The starting design was an antibody Fv modelled against a response regulator transcription factor from Actinomycetes.

Target sequence: IAEFARRRPAPDPAQATGLLTPRERDIVRLLAEGMSNSEIAAALHVEQSTVKSHLGRAMTKLGTRDRVQTVVWAYRTGVAGGA

Starting design: VH: QVQLVQSGAEVKKPGASVKVSCKASGYTFTDSLISWVRQAPGQGIEWMGWIIIKYNNYNYAQKVQGRVTMTTDRSTSTAYMDLRSLRSDDTAVYYCARGEETEDDGFYTLDEMDVWGQGTTVTVSS VL: DVVMTQSPLSLPVTLGQPASISCRSSQSVLNDFDDEFLNWFQQRPGQSPRRLIYKASNRASGVPDRFSGSGSGTDFTLKISRVEAEDVGFYYCMQDKYPPFTFGGGTKVEIK

Predicted complex (target, then binder):
Amino acid sequence: IAEFARRRPAPDPAQATGLLTPRERDIVRLLAEGMSNSEIAAALHVEQSTVKSHLGRAMTKLGTRDRVQTVVWAYRTGVAGGA
Amino acid sequence: QVQLVQSGAEVKKPGASVKVSCKASGYTFTDSLISWVRQAPGQGIEWMGWIIIKYNNYNYAQKVQGRVTMTTDRSTSTAYMDLRSLRSDDTAVYYCARGEETEDDGFYTLDEMDVWGQGTTVTVSS
Amino acid sequence: DVVMTQSPLSLPVTLGQPASISCRSSQSVLNDFDDEFLNWFQQRPGQSPRRLIYKASNRASGVPDRFSGSGSGTDFTLKISRVEAEDVGFYYCMQDKYPPFTFGGGTKVEIK
Repeated sequence: IAEFARRRPAPDPAQATGLLTPRERDIVRLLAEGMSNSEIAAALHVEQSTVKSHLGRAMTKLGTRDRVQTVVWAYRTGVAGGA
Repeated sequence: QVQLVQSGAEVKKPGASVKVSCKASGYTFTDSLISWVRQAPGQGIEWMGWIIIKYNNYNYAQKVQGRVTMTTDRSTSTAYMDLRSLRSDDTAVYYCARGEETEDDGFYTLDEMDVWGQGTTVTVSS
Repeated sequence: DVVMTQSPLSLPVTLGQPASISCRSSQSVLNDFDDEFLNWFQQRPGQSPRRLIYKASNRASGVPDRFSGSGSGTDFTLKISRVEAEDVGFYYCMQDKYPPFTFGGGTKVEIK
């Protein structure tokens, strides 16, 4: 039997979810998949300006300064990644 | 008028803890972040971390990770920095500084350190 | 960590003359939205720091127009067009793109 006693802290998806609104989380996930603002806008059926506004708000909540930092946060916290 | 007022000077022994307060006034406390920095005597300025108040999101410098806790009390518009396991090289003036969210053409960014507290001298000596 | 290198470390100036301080970062502080995450602070003797310039070239509110910032990427300059007596003190650049946020070592401006 695998060793159950070895628990490692997993990323806290509940804290990450509570930090971002559902739309912000969707945008950050799509960003982490490598999508541009125009591709995200098309996928979510919104204007690019709406994507930019939501991304900017997400970044101020996260304290990130660019898309790369935001993607790194998403993978570290489990907002992106997994299967 | 935007103002940050810090608690008074502290003298501590090695191994003790210190908790510095930073009371904000003149703006909406929860719409901002508080950064903490320190300046050792005759030396430059070292960043310790920030806390984004509305979301209780924080980021600590690696050098103080595990020894520092940054918190807020929204009811008193006060930020706190608790530094534990003090060492003589923690002797410094500790500053809080405000950052605020700004909007430019629909894009939001965080400006850092636009208003500073007066500083709190912490002396760690045996 | 991003290393911020200022020069000169000591800058004796003559009243009414221009002064220039250089700051170099070990990596670019420009993000993919064209923001330069470079700030300048003034610390007068016995006082806490005061922000002069943010995002490389924007003068903070209440800062006299004799102060200006320029540069991009890794090389930045703070200029004082005509030095006044109240400009004595230390000047620091700071990058706020990559945690830990880092300051330059400072430049002491004094009247000669």

Residues are numbered sequentially along each chain, and "heavy" and "light" mark the binder's. All structures were computed, and each effect came from comparing predicted interfaces rather than from measurement.

Heavy CDR-H2 lay against target Leu19 and Lys61 to Gly63, while CDR-H3 followed the target helix from Lys52 to Thr60. Light Phe33 rested on target Leu55 and Met59. Both chains converged on target Arg65, which met light Phe37 and formed a salt bridge with light Asp96.

## Variant 1

Heavy Y108P+L110I+E112F looked like a step backward in predicted binding. Heavy Tyr108 had hydrogen-bonded to target Arg57, heavy Leu110 had held target Thr60 and Arg65, and heavy Glu112 had grazed that Arg65. The variant could not be placed reliably, so its contacts offered no explanation.

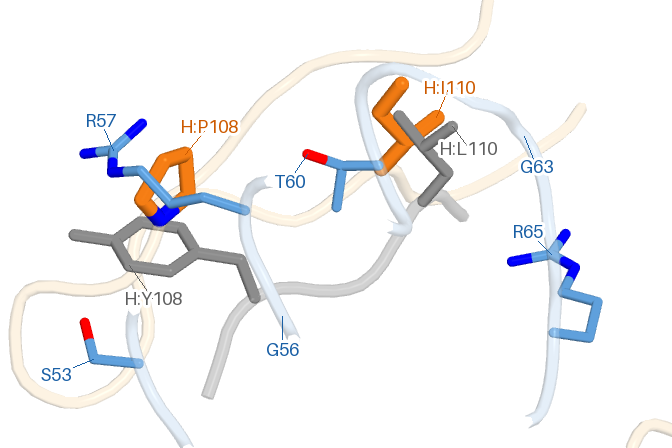
Heavy Y108P+L110I laid onto the earlier pose near target Arg57, Thr60 and Arg65, with old side chains gray, new ones orange and target residues blue. In every panel, a dashed line is a polar contact in that particular model; the text follows the consensus of the predictions, so the two can differ.

## Variant 2

Of the working design and heavy I52V+N57D with light F37W, the former was predicted to bind far better. No dependable pose emerged. Heavy Asn57 had hydrogen-bonded to the backbone of target Lys61 and Leu62; aspartate lacks its amide donor, one possible cause.

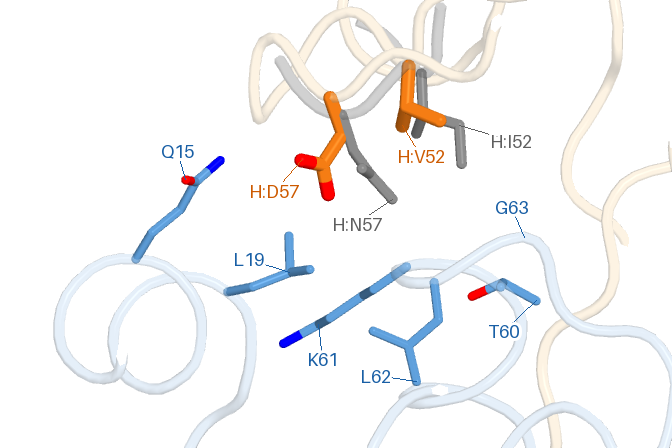
Heavy I52V+N57D laid onto the earlier pose near target Leu19, Lys61 and Leu62.

## Variant 3

Next came heavy G106Y with light N31R+F33N, which sharply weakened predicted binding. Light Asn31 had bonded to the backbone of target Arg65. The new pose was uncertain, but adding positive charge there and removing the ring beside target Leu55 and Met59 were both plausible liabilities.

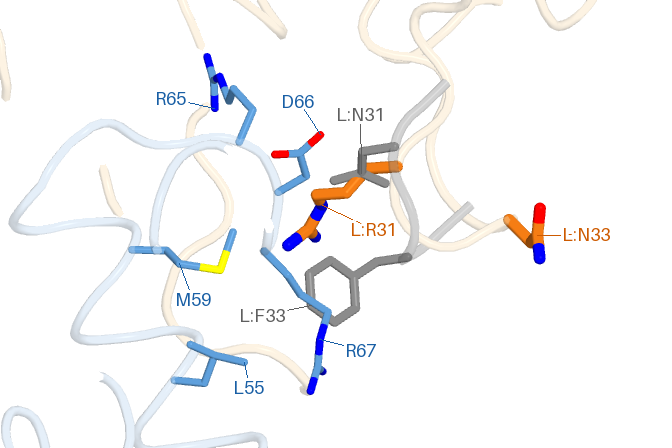
Light N31R+F33N laid onto the earlier pose near target Leu55, Met59 and Arg65.

## Variant 4

Carrying heavy Y108P+E112F with light F101Y, the binder outperformed the working design in predicted binding and took its place. Heavy Pro108 settled against target Gly56, where the absence of a side chain lets a ring approach closely. Heavy Phe112 leaned on target Arg65, and light Tyr101 brushed target Gly63.

The new packing apparently outweighed lost hydrogen bonds to target Arg57, Thr60 and Leu62. Variant 1 had shared both heavy replacements, so the difference lay in keeping heavy Leu110, adding light Tyr101, or both.

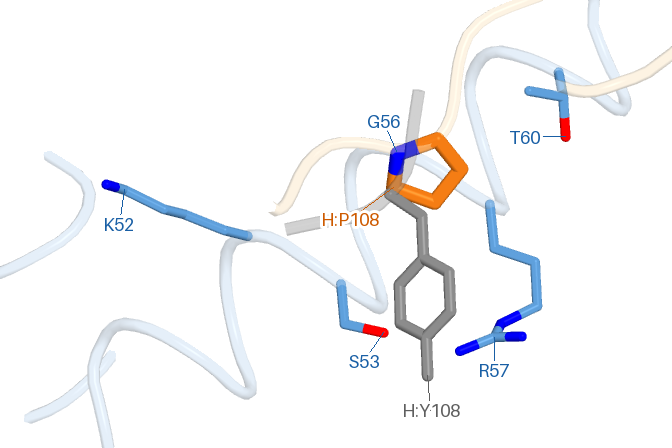
Heavy Y108P beside target Gly56 and Arg57.

## Variant 5

Heavy P108I with light F33Y+F37Q looked like a large setback for modelled binding. Three rings that had met target Gly56, Leu55, Met59 and Arg65 changed together. Without a trustworthy pose, their effects could not be separated.

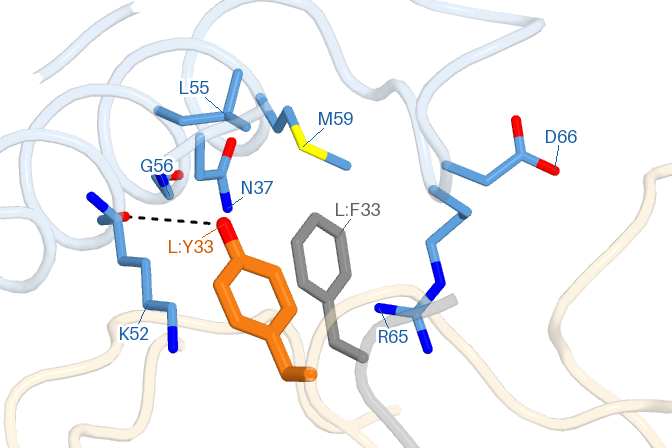
Light F33Y near target Lys52, Leu55 and Met59.

## Variant 6

Between heavy T109D+L110R with light F37T and the working design, the prediction strongly favored the working design. The variant's placement was unresolved. Target Arg65 would have lost an aromatic neighbor and gained a positive one, probably a poor exchange.

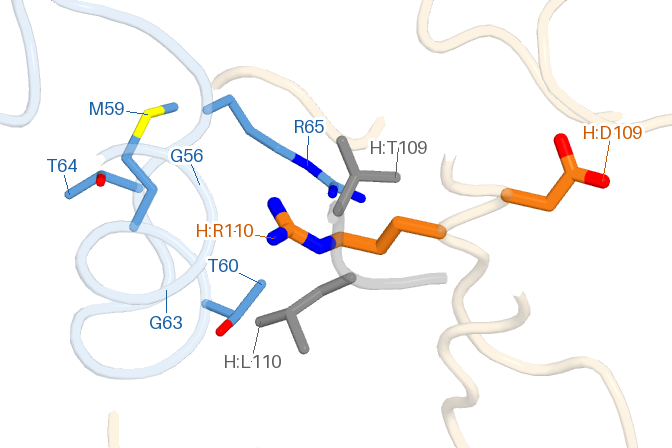
Heavy T109D+L110R laid onto the earlier pose near target Thr60 and Arg65.

## Variant 7

The single replacement heavy F107L helped predicted binding and was carried forward. Leucine lay against target Lys52, as phenylalanine had. Nearby, heavy Asp105 gained a salt bridge and a backbone hydrogen bond with that lysine, and elsewhere heavy Asn57 gained packing with target Leu19. The smaller side chain may have let the loop seat more closely.

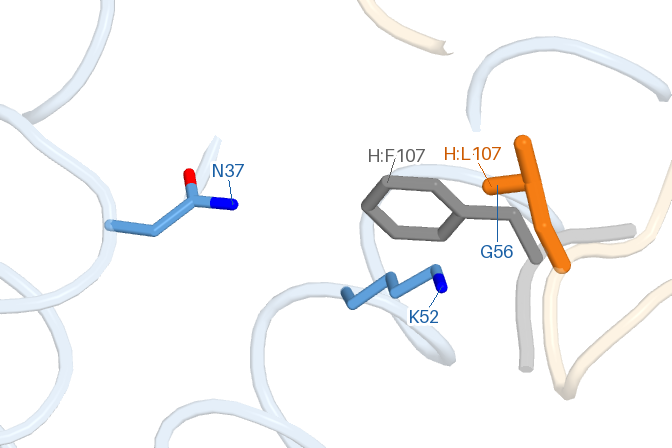
Heavy F107L beside target Lys52 and Gly56.

## Variant 8

The binder bearing heavy Y55F+L107F with light F37M fell short of the working design in computed binding. Heavy Phe55 kept its contacts with target Leu19 and Lys61, but light Met37 scarcely reached target Arg65. Heavy Asp105 lost both bonds to target Lys52, consistent with undoing variant 7. A new salt bridge between light Asp32 and target Arg67 evidently did not compensate.

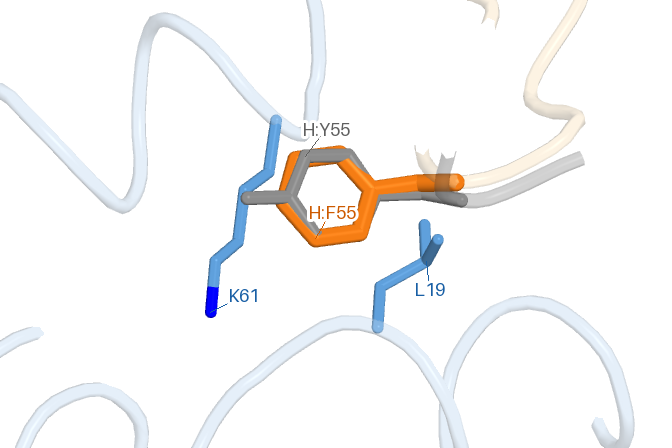
Heavy Y55F beside target Leu19 and Lys61.

## Variant 9

Heavy L110A with light Y98Q+Y101R followed, and hurt predicted binding badly. No reliable pose was found. Alanine probably offered target Thr60 less surface than leucine had, while light Arg101 brought positive charge toward an arginine-rich site.

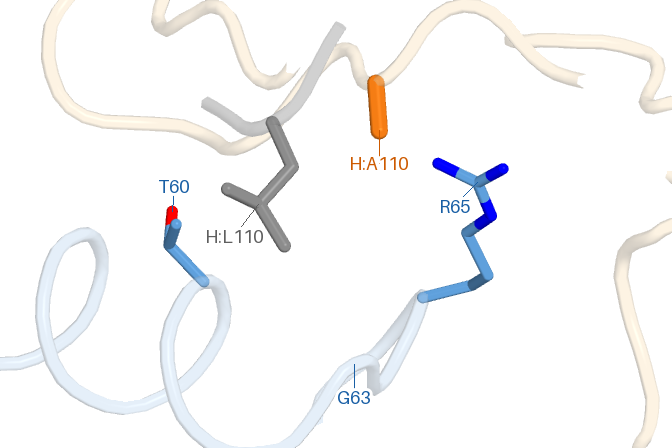
Heavy L110A near target Thr60, Gly63 and Arg65.

## Variant 10

Of the working design and heavy L110I, the better predicted binder was the working design. Isoleucine preserved both the packing against target Thr60 and the backbone hydrogen bond to target Arg65, so the contacts did not explain the decline.

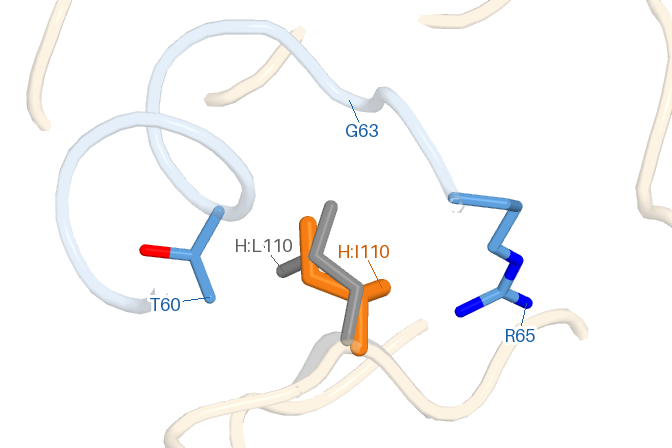
Heavy L110I beside target Thr60 and Arg65.

## Variant 11

Heavy L33Q+L110I with light D35I strengthened predicted binding and became the working design. Heavy Ile110 again kept leucine's contacts, and neither heavy position 33 nor light position 35 touched the target steadily, before or after. Yet heavy Leu107 now reached target Gly56, light Phe33 reached target Lys52, and light Lys97 lay against target Asp66.

Since heavy L110I alone had been unfavorable, one or both companions presumably made the difference, perhaps by adjusting the loops.

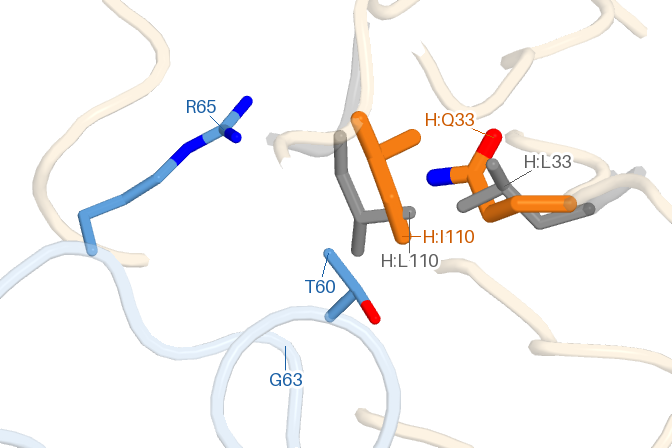
Heavy L33Q+L110I with target Thr60, Gly63 and Arg65.

## Variant 12

With heavy W50F+N57F and light F33Y, the binder fell far below the working design in modelled binding. Heavy Phe50 lost tryptophan's contact with target Gly63, and heavy Phe57 could not reproduce the hydrogen bond to target Lys61. Light Tyr33 kept target Lys52 but left Leu55 and Met59, suggesting that a hydroxyl suited this nonpolar patch poorly.

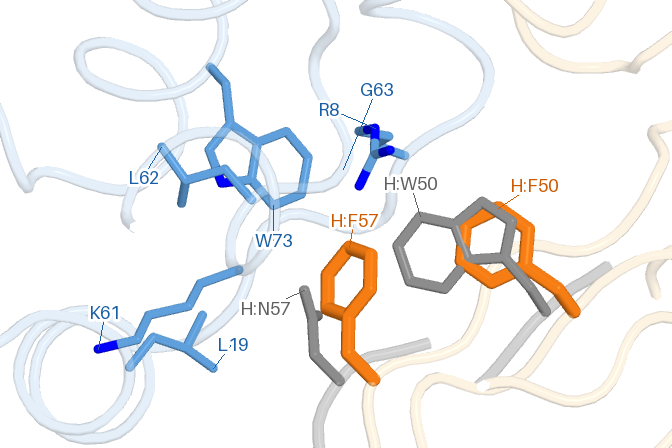
Heavy W50F+N57F near target Lys61, Leu62 and Gly63.

## Variant 13

Heavy Y55S+L107W+I110D looked like a long step backward in predicted binding, and its pose was indeterminate. Serine removed the ring lying on target Leu19 and Lys61, tryptophan added bulk by target Gly56, and aspartate put charge where isoleucine had covered target Thr60. Any of these could have contributed.

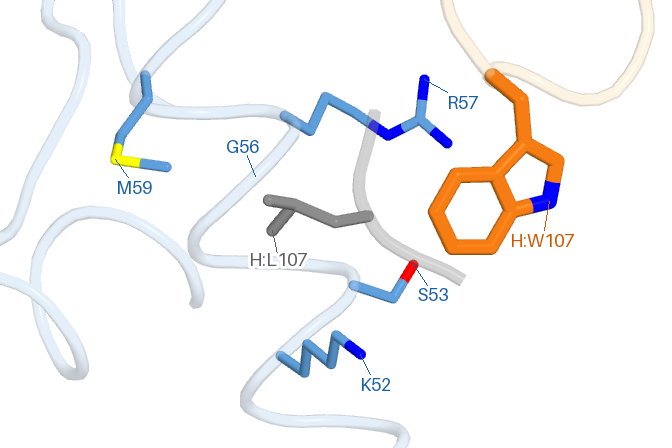
Heavy L107W laid onto the earlier pose near target Lys52, Gly56 and Met59.

## Variant 14

Between the working design and heavy E100R+F112W with light P99S, the variant was the better predicted binder, and it was adopted. The contacts did not reveal why. Heavy Arg100 made no steady contact, heavy Trp112 only skimmed target Arg65 where phenylalanine had packed, and light Ser99 just reached target Arg7. Light Lys97 also lost its packing against target Asp66.

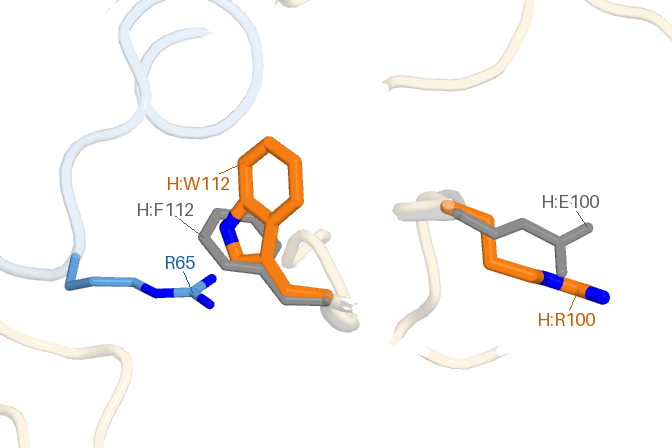
Heavy E100R+F112W with target Arg65.

## Variant 15

Then came heavy D105W+P108Y+I110E, which greatly reduced predicted binding. The pose shifted, and heavy Trp105 lay on target Lys52 and Gly56 without the former backbone hydrogen bond. Heavy Tyr108 and Glu110 made no steady contacts, giving up proline's fit along the helix and isoleucine's hold on target Thr60 and Arg65.

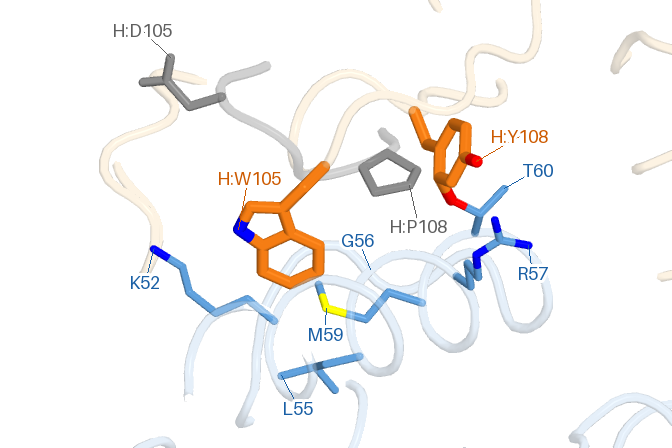
Heavy D105W+P108Y near target Lys52, Gly56 and Arg57, with the old binder laid onto the new pose.

## Variant 16

The binder carrying heavy N57L+D105E+G106A trailed the working design by a wide margin in computed binding. Heavy Leu57 met target Pro11 instead of bonding to target Lys61, and heavy Glu105 lost the bond to target Lys52. Heavy Leu107 came away from the helix, although heavy Pro108 gained a backbone hydrogen bond to target Thr60.

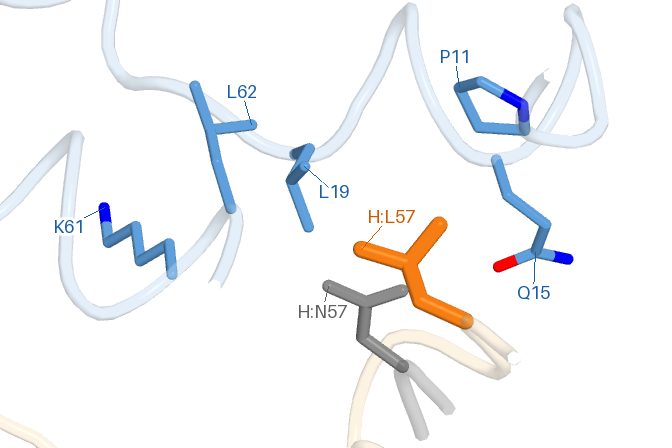
Heavy N57L near target Pro11, Leu19 and Lys61.

## The resulting interface

Variant 14 was the best design overall and was predicted to bind far better than the start. It carried heavy L33Q+E100R+F107L+Y108P+L110I+E112W and light D35I+P99S+F101Y.

Final design: VH: QVQLVQSGAEVKKPGASVKVSCKASGYTFTDSQISWVRQAPGQGIEWMGWIIIKYNNYNYAQKVQGRVTMTTDRSTSTAYMDLRSLRSDDTAVYYCARGRETEDDGLPTIDWMDVWGQGTTVTVSS VL: DVVMTQSPLSLPVTLGQPASISCRSSQSVLNDFDIEFLNWFQQRPGQSPRRLIYKASNRASGVPDRFSGSGSGTDFTLKISRVEAEDVGFYYCMQDKYSPYTFGGGTKVEIK

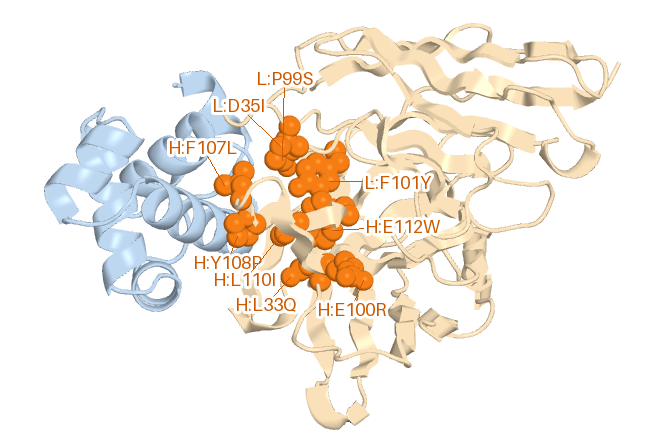
The final complex, with the target pale blue, the binder pale orange and side chains that differ from the start as orange spheres.

Along the target helix from Lys52 to Thr60, the predictions favored compact nonpolar side chains: leucine at heavy 107, proline at heavy 108, and leucine or, in suitable company, isoleucine at heavy 110. Heavy Asp105 added a backbone hydrogen bond to target Lys52, and light Phe33 covered target Leu55 and Met59.

Around target Leu19, Lys61 and Gly63, the favored designs kept aromatic heavy Trp50 and Tyr55 and the hydrogen-bonding amide of heavy Asn57. At the target loop they paired opposite charges, light Asp96 with target Arg65 and light Lys97 with target Asp66, supported by light Asn31, Asp32 and the ring of light Phe37.

The predictions disfavored variants with charge or alanine at heavy 110, large aromatics at heavy 107, or replacements of heavy Asn57, light Phe33 or light Phe37. Most of these cautions came from combined replacements; the cleanest evidence for a gain was leucine in place of phenylalanine at heavy 107.